Nanobody substitutions against an M67 family metallopeptidase

The target is an M67 family metallopeptidase from a Planctomycetota bacterium, possibly one domain of it: MLEVARSIYEEMVAHAERAYPDECCGVMVGRLLGETNRVERIFEAANVAEVRRRDRFEMDPGGILVADGWARANGMDVVGFYHSHPDHPPVPSATDNERARPGFHDGYSFLILSIQKGKHAGGRSWTLSGDRLADEPLQIVAGR

The starting nanobody, numbered sequentially along its chain, is: EVQLVESGGGLVQAGGSLRLSCVASGITLEDSYIAWYRQPPGNERDWVATIWDDRTYYADSVKGRFTVSRDNAKNTLYLQMNSLEPEDTATYYCWDFPNRIWGQGTLVTVSS

Backbone model:
Amino acid sequence: MLEVARSIYEEMVAHAERAYPDECCGVMVGRLLGETNRVERIFEAANVAEVRRRDRFEMDPGGILVADGWARANGMDVVGFYHSHPDHPPVPSATDNERARPGFHDGYSFLILSIQKGKHAGGRSWTLSGDRLADEPLQIVAGR
Amino acid sequence: EVQLVESGGGLVQAGGSLRLSCVASGITLEDSYIAWYRQPPGNERDWVATIWDDRTYYADSVKGRFTVSRDNAKNTLYLQMNSLEPEDTATYYCWDFPNRIWGQGTLVTVSS
Repeated sequence: MLEVARSIYEEMVAHAERAYPDECCGVMVGRLLGETNRVERIFEAANVAEVRRRDRFEMDPGGILVADGWARANGMDVVGFYHSHPDHPPVPSATDNERARPGFHDGYSFLILSIQKGKHAGGRSWTLSGDRLADEPLQIVAGR
Repeated sequence: EVQLVESGGGLVQAGGSLRLSCVASGITLEDSYIAWYRQPPGNERDWVATIWDDRTYYADSVKGRFTVSRDNAKNTLYLQMNSLEPEDTATYYCWDFPNRIWGQGTLVTVSS
């Protein structure tokens, strides 16, 4: 399950709306609480895809470096990643499934935000189950 | 079972060189984000260098002196450390980001 404060969810939405019509991406940092990944902070990452940014993204490795380094320094972990689907539902593409595969342990959350005509239209969270992303509960909690 | 085993640490004089190795089992390093960290005596672990997607990244304190590399055939990460300074004295660790696994560490001591 992915748990995120409303204010943090809105930060990710704002990033996704600013990037429209391109896909945006970023890193979620927080705490691993059994079967719950709780987001404490996000880090925006550059989408460095050279072509077709409207239907693909490539996260700048520097963005992961910054987020993981901060998490280590603050007694936290990277709990997952987010990206946006401009004008498409918040469901994994074939590319999304391929990029989530080998090298990742079960337990990372992959949040996909749908941005329809420049506006947030929904979000769904996914987790790796075998070779594919499977749906997981997303809980947006009142602010702290 | 994922395991990371560091080696190559030891005592070296300032200005000297060492090469550290991190051998992985249970994962394929080619597909992984993997990094070197170091923990100076009495301090927290500090990031040193990362290799991911065939790109390398370095902390400012080691740029130009340290080189991270990977041998995919041996499933081994390396840290070549040149122009060593006493401030480089630390226990050096591998970190495998996808599995959140640390190695056991290897001690490097740089004498004046």

All structures and binding effects here are computed predictions, and none comes from an experiment.

1. With the starting nanobody as the template, what follows from changing phenylalanine 97 to alanine in CDR3? Prediction: the mutant is expected to be a much weaker binder. Phe97 lies against the target's Ile64, Asp68, Val78, Phe81 and Phe104, and its backbone hydrogen-bonds to Tyr108. The mutant has no reliable binding pose, probably because a methyl group cannot fill this largely hydrophobic site.

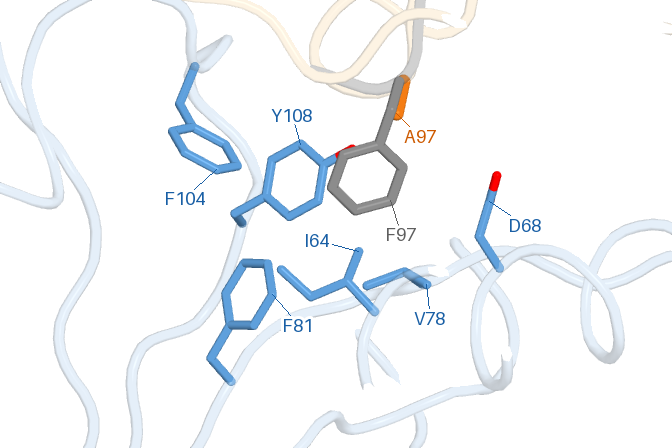
Phenylalanine 97 to alanine is overlaid on the template's pose near Ile64, Val78 and Phe104, with the old side chain gray, the new one orange and target residues blue. These views use one predicted model apiece and draw its polar contacts as dashes; the text follows the consensus of the predictions, so the two can differ.

2. What does arginine 100 to serine do in CDR3? Prediction: it is expected to reduce affinity sharply. Arg100 rests against the target's Leu32 and Tyr108 and hydrogen-bonds to the Val78 backbone. Serine is presumably too short to do the same, and its binding position is uncertain.

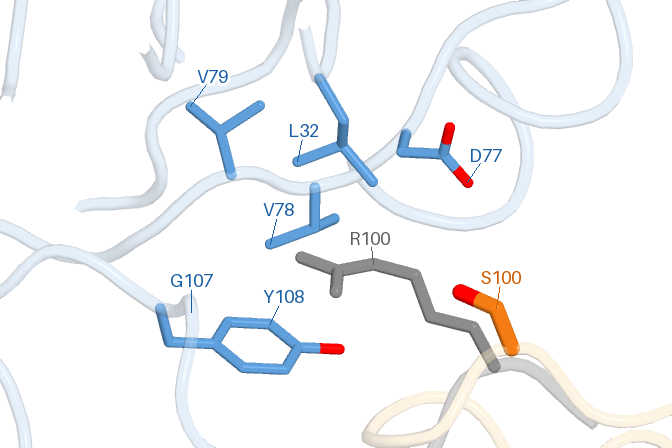
Arginine 100 to serine is overlaid on the template's pose near target Leu32, Val78 and Tyr108.

3. How does proline 98 to tyrosine, also in CDR3, fare? Prediction: predicted binding is far weaker. Pro98 sits against the target's Gly103 and Phe104, whereas the mutant finds no convincing pose. Tyrosine may crowd that loop or relax a bend that proline holds.

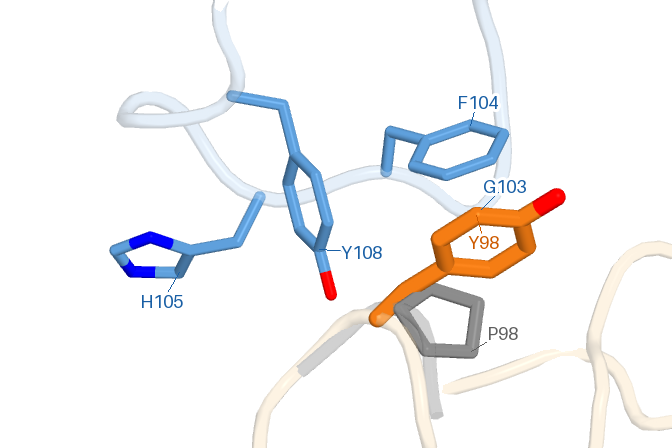
Proline 98 to tyrosine is overlaid on the template's pose beside target Gly103 and Phe104.

4. What is the effect of tyrosine 57 to phenylalanine in CDR2? Prediction: predicted affinity is about the same. Either ring touches the target's Pro61 and Leu65, so the hydroxyl seems dispensable here. A new hydrogen bond from binder Asn99 to target His105 brings no clear benefit, and the template keeps Tyr57.

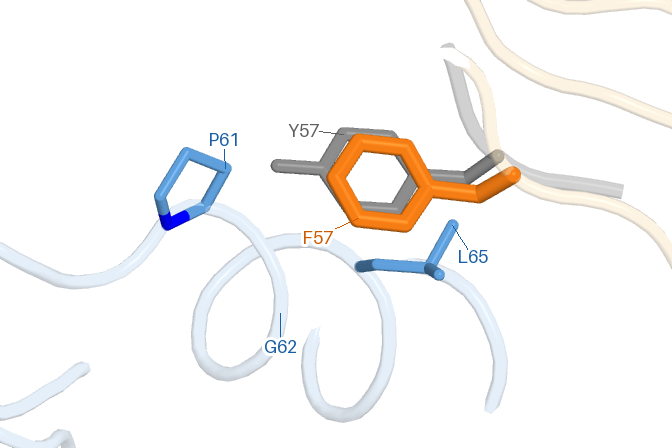
Tyrosine 57 to phenylalanine is shown with target Pro61, Gly62 and Leu65.

5. What about phenylalanine 97 to leucine in CDR3? Prediction: this mutant is expected to be a much stronger binder. Leucine gives up the target's Ile64 and Phe81 but retains Asp68, Val78, Phe104 and the backbone bond to Tyr108. Binder Arg100 also gains a hydrogen bond to Tyr108. A medium-sized hydrophobic group may fill the site while letting the loop settle better. The mutant becomes the template.

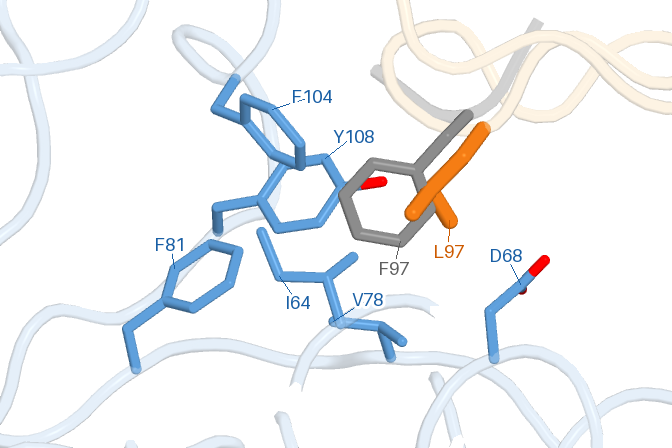
Phenylalanine 97 to leucine is shown among target Ile64, Asp68, Val78, Phe81 and Phe104.

6. With Leu97 in place, how does arginine 100 to serine fare? Prediction: predicted affinity is much lower. Arg100 now touches the target's Leu32, Asp77 and Tyr108 and hydrogen-bonds to Tyr108 and the Val78 backbone. Serine again leaves the pose unresolved, suggesting that both templates depend on arginine's reach and hydrogen-bond donors.

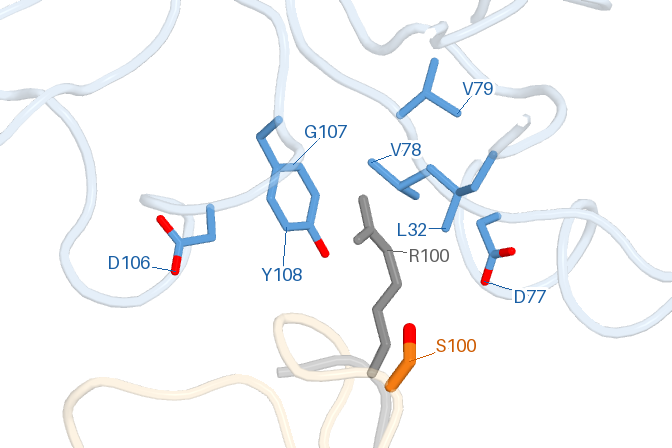
Arginine 100 to serine is overlaid on the template's pose near target Leu32, Asp77, Val78 and Tyr108.

7. What follows from proline 98 to leucine in CDR3? Prediction: the substitution is expected to reduce affinity greatly. Leucine still meets the target's Gly103 and Phe104, but proline's backbone hydrogen bond to Tyr108 disappears, and binder Leu97 loses Phe104. Together with the tyrosine result, this suggests that proline's compact, rigid ring shapes the loop.

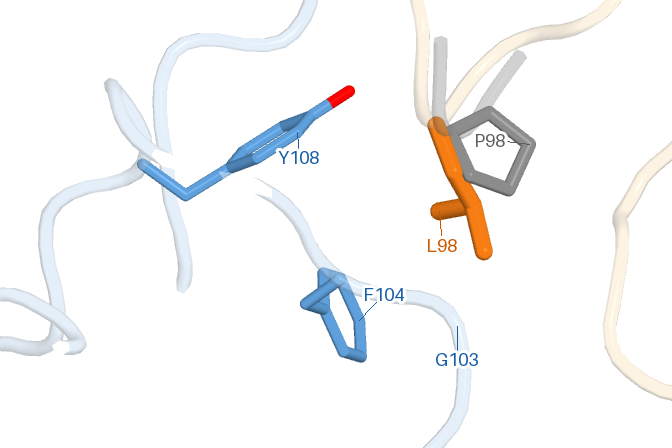
Proline 98 to leucine is shown with target Gly103, Phe104 and Tyr108.

8. What does tyrosine 57 to phenylalanine do in the Leu97 template? Prediction: predicted binding is essentially unchanged. Tyrosine touches the target's Leu65, and phenylalanine adds Pro61 to no apparent advantage. Tyr57 stays.

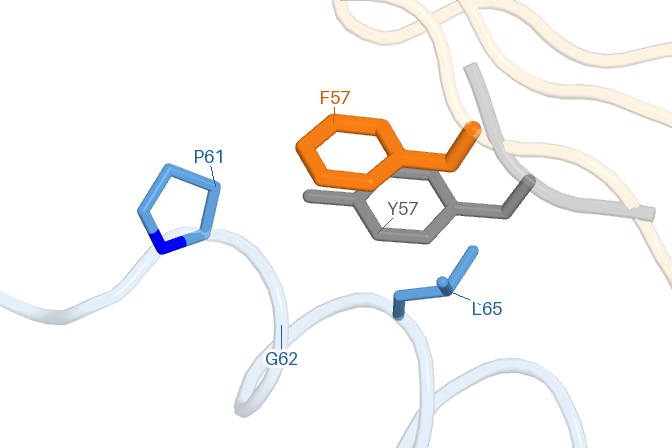
Tyrosine 57 to phenylalanine is drawn beside target Pro61, Gly62 and Leu65.

9. How does tyrosine 33 to threonine in CDR1 affect the design? Prediction: a far weaker binder is expected. Tyr33 covers Ile64, Leu65 and Asp68 on a target helix. Threonine likely cannot span that surface, and the mutant cannot be placed with confidence.

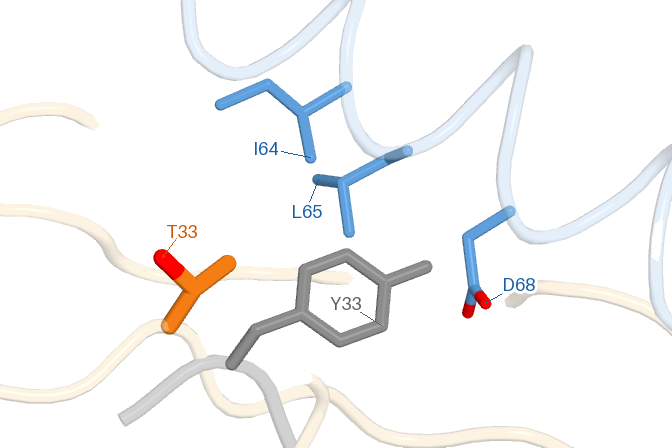
Tyrosine 33 to threonine is shown with target Ile64, Leu65 and Asp68.

10. What happens on changing tryptophan 95 to glutamine in CDR3? Prediction: predicted affinity is far lower. Trp95 hydrogen-bonds to the target's Asp68 and leans against Arg72, while the mutant has no dependable pose. Glutamine can also donate a hydrogen bond, so the loss may lie in the broad, rigid ring, which suits an arginine neighbor.

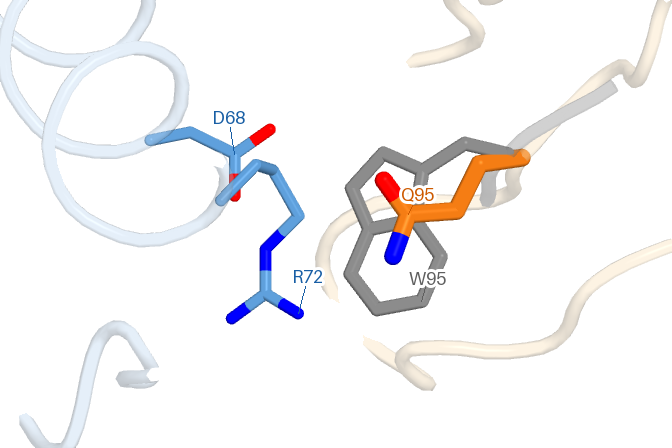
Tryptophan 95 to glutamine is overlaid on the template's pose near target Asp68 and Arg72.

11. What is the effect of tryptophan 52 to valine in CDR2? Prediction: it is expected to enhance affinity. Tryptophan touches the target's Pro61 and Ile64, and valine keeps only Pro61, but binder Tyr33 gains a hydrogen bond to the target's Leu65 backbone. Less bulk may let neighboring residues fit the helix better. This mutant is the new template.

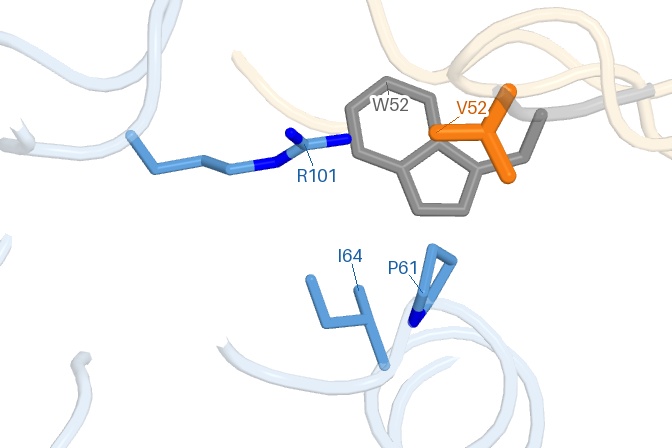
Tryptophan 52 to valine is shown with target Pro61 and Ile64.

12. With Val52 present, what does leucine 97 to phenylalanine do? Prediction: predicted binding is much weaker. Leu97 touches the target's Asp68, Val78 and Phe104 and bonds through its backbone to Tyr108. Restoring the ring leaves the pose in doubt, even though the starting design accommodated it. Leucine's size again appears to suit the site better.

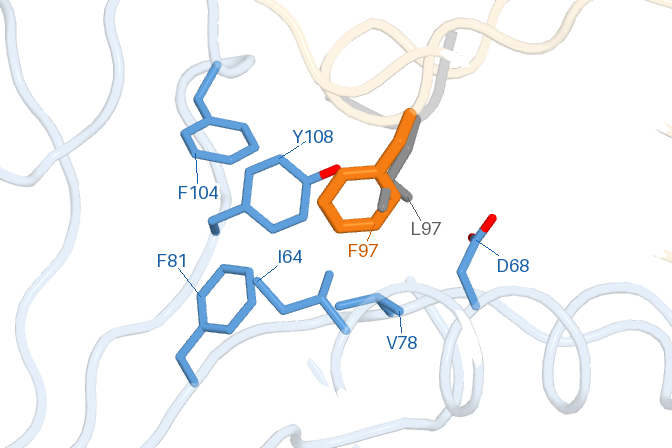
Leucine 97 to phenylalanine is shown among target Asp68, Val78, Phe104 and Tyr108.

13. How does glutamate 30 to serine in CDR1 fare? Prediction: little change in affinity is expected. Neither side chain makes lasting contact with the target, which probably explains why the charge matters so little. The template keeps Glu30.

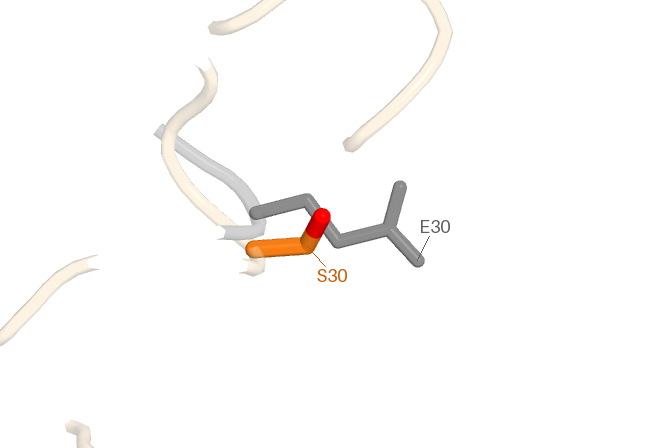
Glutamate 30 to serine is shown, with no target residue near enough to draw.

14. What comes of tyrosine 57 to phenylalanine in the Val52 template? Prediction: predicted affinity holds roughly steady. Both rings rest on the target's Leu65, and a new contact between binder Tyr33 and target Pro61 makes no evident difference. Tyr57 is retained.

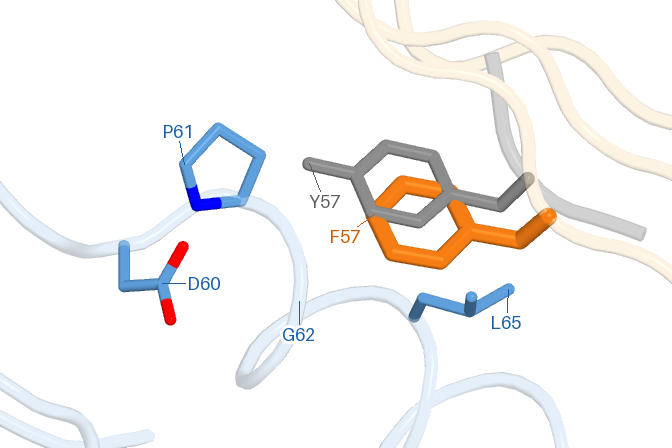
Tyrosine 57 to phenylalanine is shown near target Asp60, Pro61, Gly62 and Leu65.

15. What follows from aspartate 54 to glycine in CDR2? Prediction: predicted binding is stronger. Neither residue steadily touches the target, but others shift. Binder Arg55 gains contact with target Pro61, and binder Tyr57 and Arg100 hydrogen-bond to the backbones of target Gly62 and Gly107, respectively. Binder Tyr33 loses its bond to the Leu65 backbone. Glycine may allow a better turn, or removing a negative charge may help near an acidic stretch of the target. The mutant becomes the template.

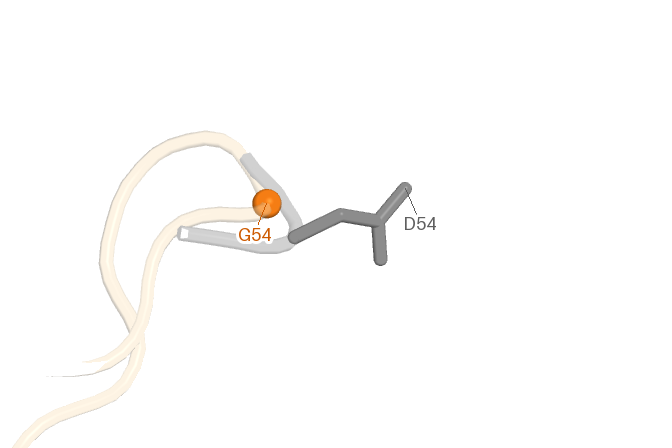
Aspartate 54 to glycine is shown, with no target residue within drawing range.

16. What does tyrosine 33 to aspartate do in CDR1? Prediction: it is expected to reduce affinity severely. Tyr33 lies across the target's Ile64, Leu65 and Asp68 and now hydrogen-bonds to Asp68. Aspartate holds no stable contact, and the nanobody adopts a different pose. As with threonine, losing the ring is a likely cause, and repulsion from Asp68 may add to it.

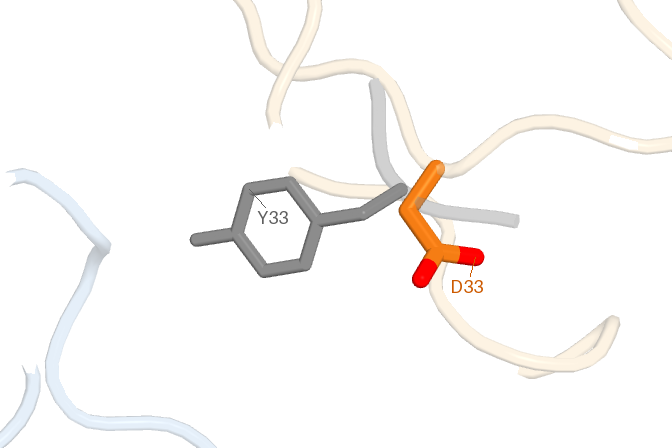
Tyrosine 33 to aspartate is shown with the template overlaid on the mutant and no target residue near enough to draw.

17. What about arginine 55 to tyrosine in CDR2? Prediction: the mutant is expected to bind about as well as the template. Arg55 forms a salt bridge with the target's Asp60 and touches Pro61, while tyrosine keeps only Pro61. The salt bridge thus seems to add little, or the ring compensates. Arg55 stays.

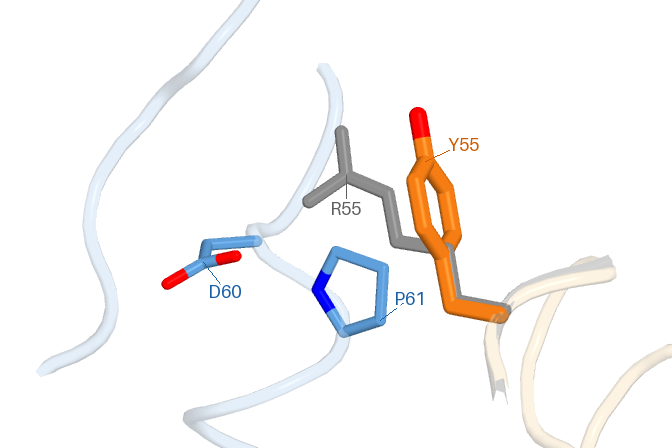
Arginine 55 to tyrosine is shown with target Asp60 and Pro61.

18. How does threonine 50 to isoleucine in CDR2 fare? Prediction: predicted affinity is much lower. Both residues touch the target's Leu65, but the surroundings rearrange. Binder Tyr33 trades packing against Leu65 and Asp68 for Phe104, and binder Asp53 leaves Pro61. Binder Tyr37 gains hydrogen bonds to the target's Asp68 and Gly69 backbone without offsetting the loss. The larger side chain may push the nanobody out of its fit on the helix.

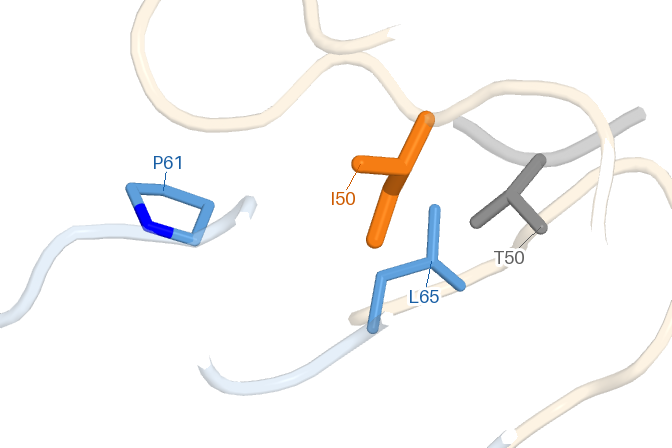
Threonine 50 to isoleucine is shown with target Pro61 and Leu65.

The best design overall is mutant 15, which combines phenylalanine 97 to leucine, tryptophan 52 to valine and aspartate 54 to glycine. Its interface is modelled with confidence, and it is expected to be a much stronger binder than the starting nanobody.

Its sequence is: EVQLVESGGGLVQAGGSLRLSCVASGITLEDSYIAWYRQPPGNERDWVATIVDGRTYYADSVKGRFTVSRDNAKNTLYLQMNSLEPEDTATYYCWDLPNRIWGQGTLVTVSS

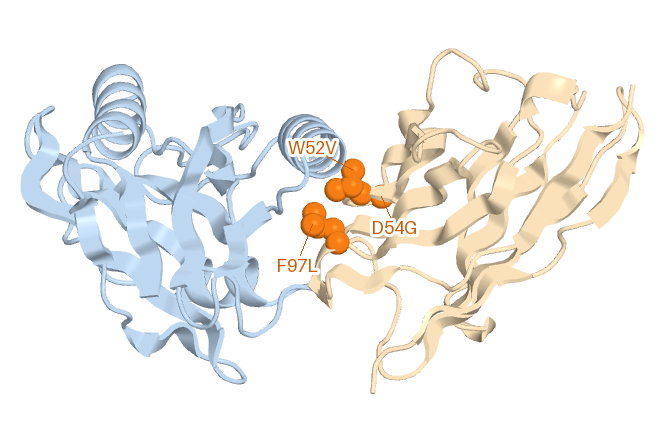
The whole final complex is shown with the target pale blue, the binder pale orange and the side chains that differ from the start as orange spheres.

The predictions favor a CDR3 closely fitted to the target's Val78, Phe104 and Tyr108. That means a medium-sized hydrophobic leucine at binder position 97, a rigid proline at 98, and a long arginine at 100 to reach Tyr108 and the target backbone. Along the target surface from Pro61 to Arg72, they favor aromatic side chains that can also hydrogen-bond to Asp68, namely the binder's Tyr33 and Trp95. The binder's Tyr37 and Trp47 also touch this surface but are untested.

In CDR2, the predictions favor small residues: Thr50, Val52 and Gly54. Binder positions 30 and 55 tolerate the substitutions tried. So does 57, although phenylalanine is tested there only before Gly54 and the accompanying hydrogen bond to target Gly62 appear. The changes they disfavor are shrinking binder residues 33, 95 or 100, replacing Pro98, putting alanine or phenylalanine at 97, and adding bulk at 50 or 52. Fit seems to matter more than the extent of contact, since Leu97 and Val52 each touch less of the target than the rings they replace, yet raise predicted affinity.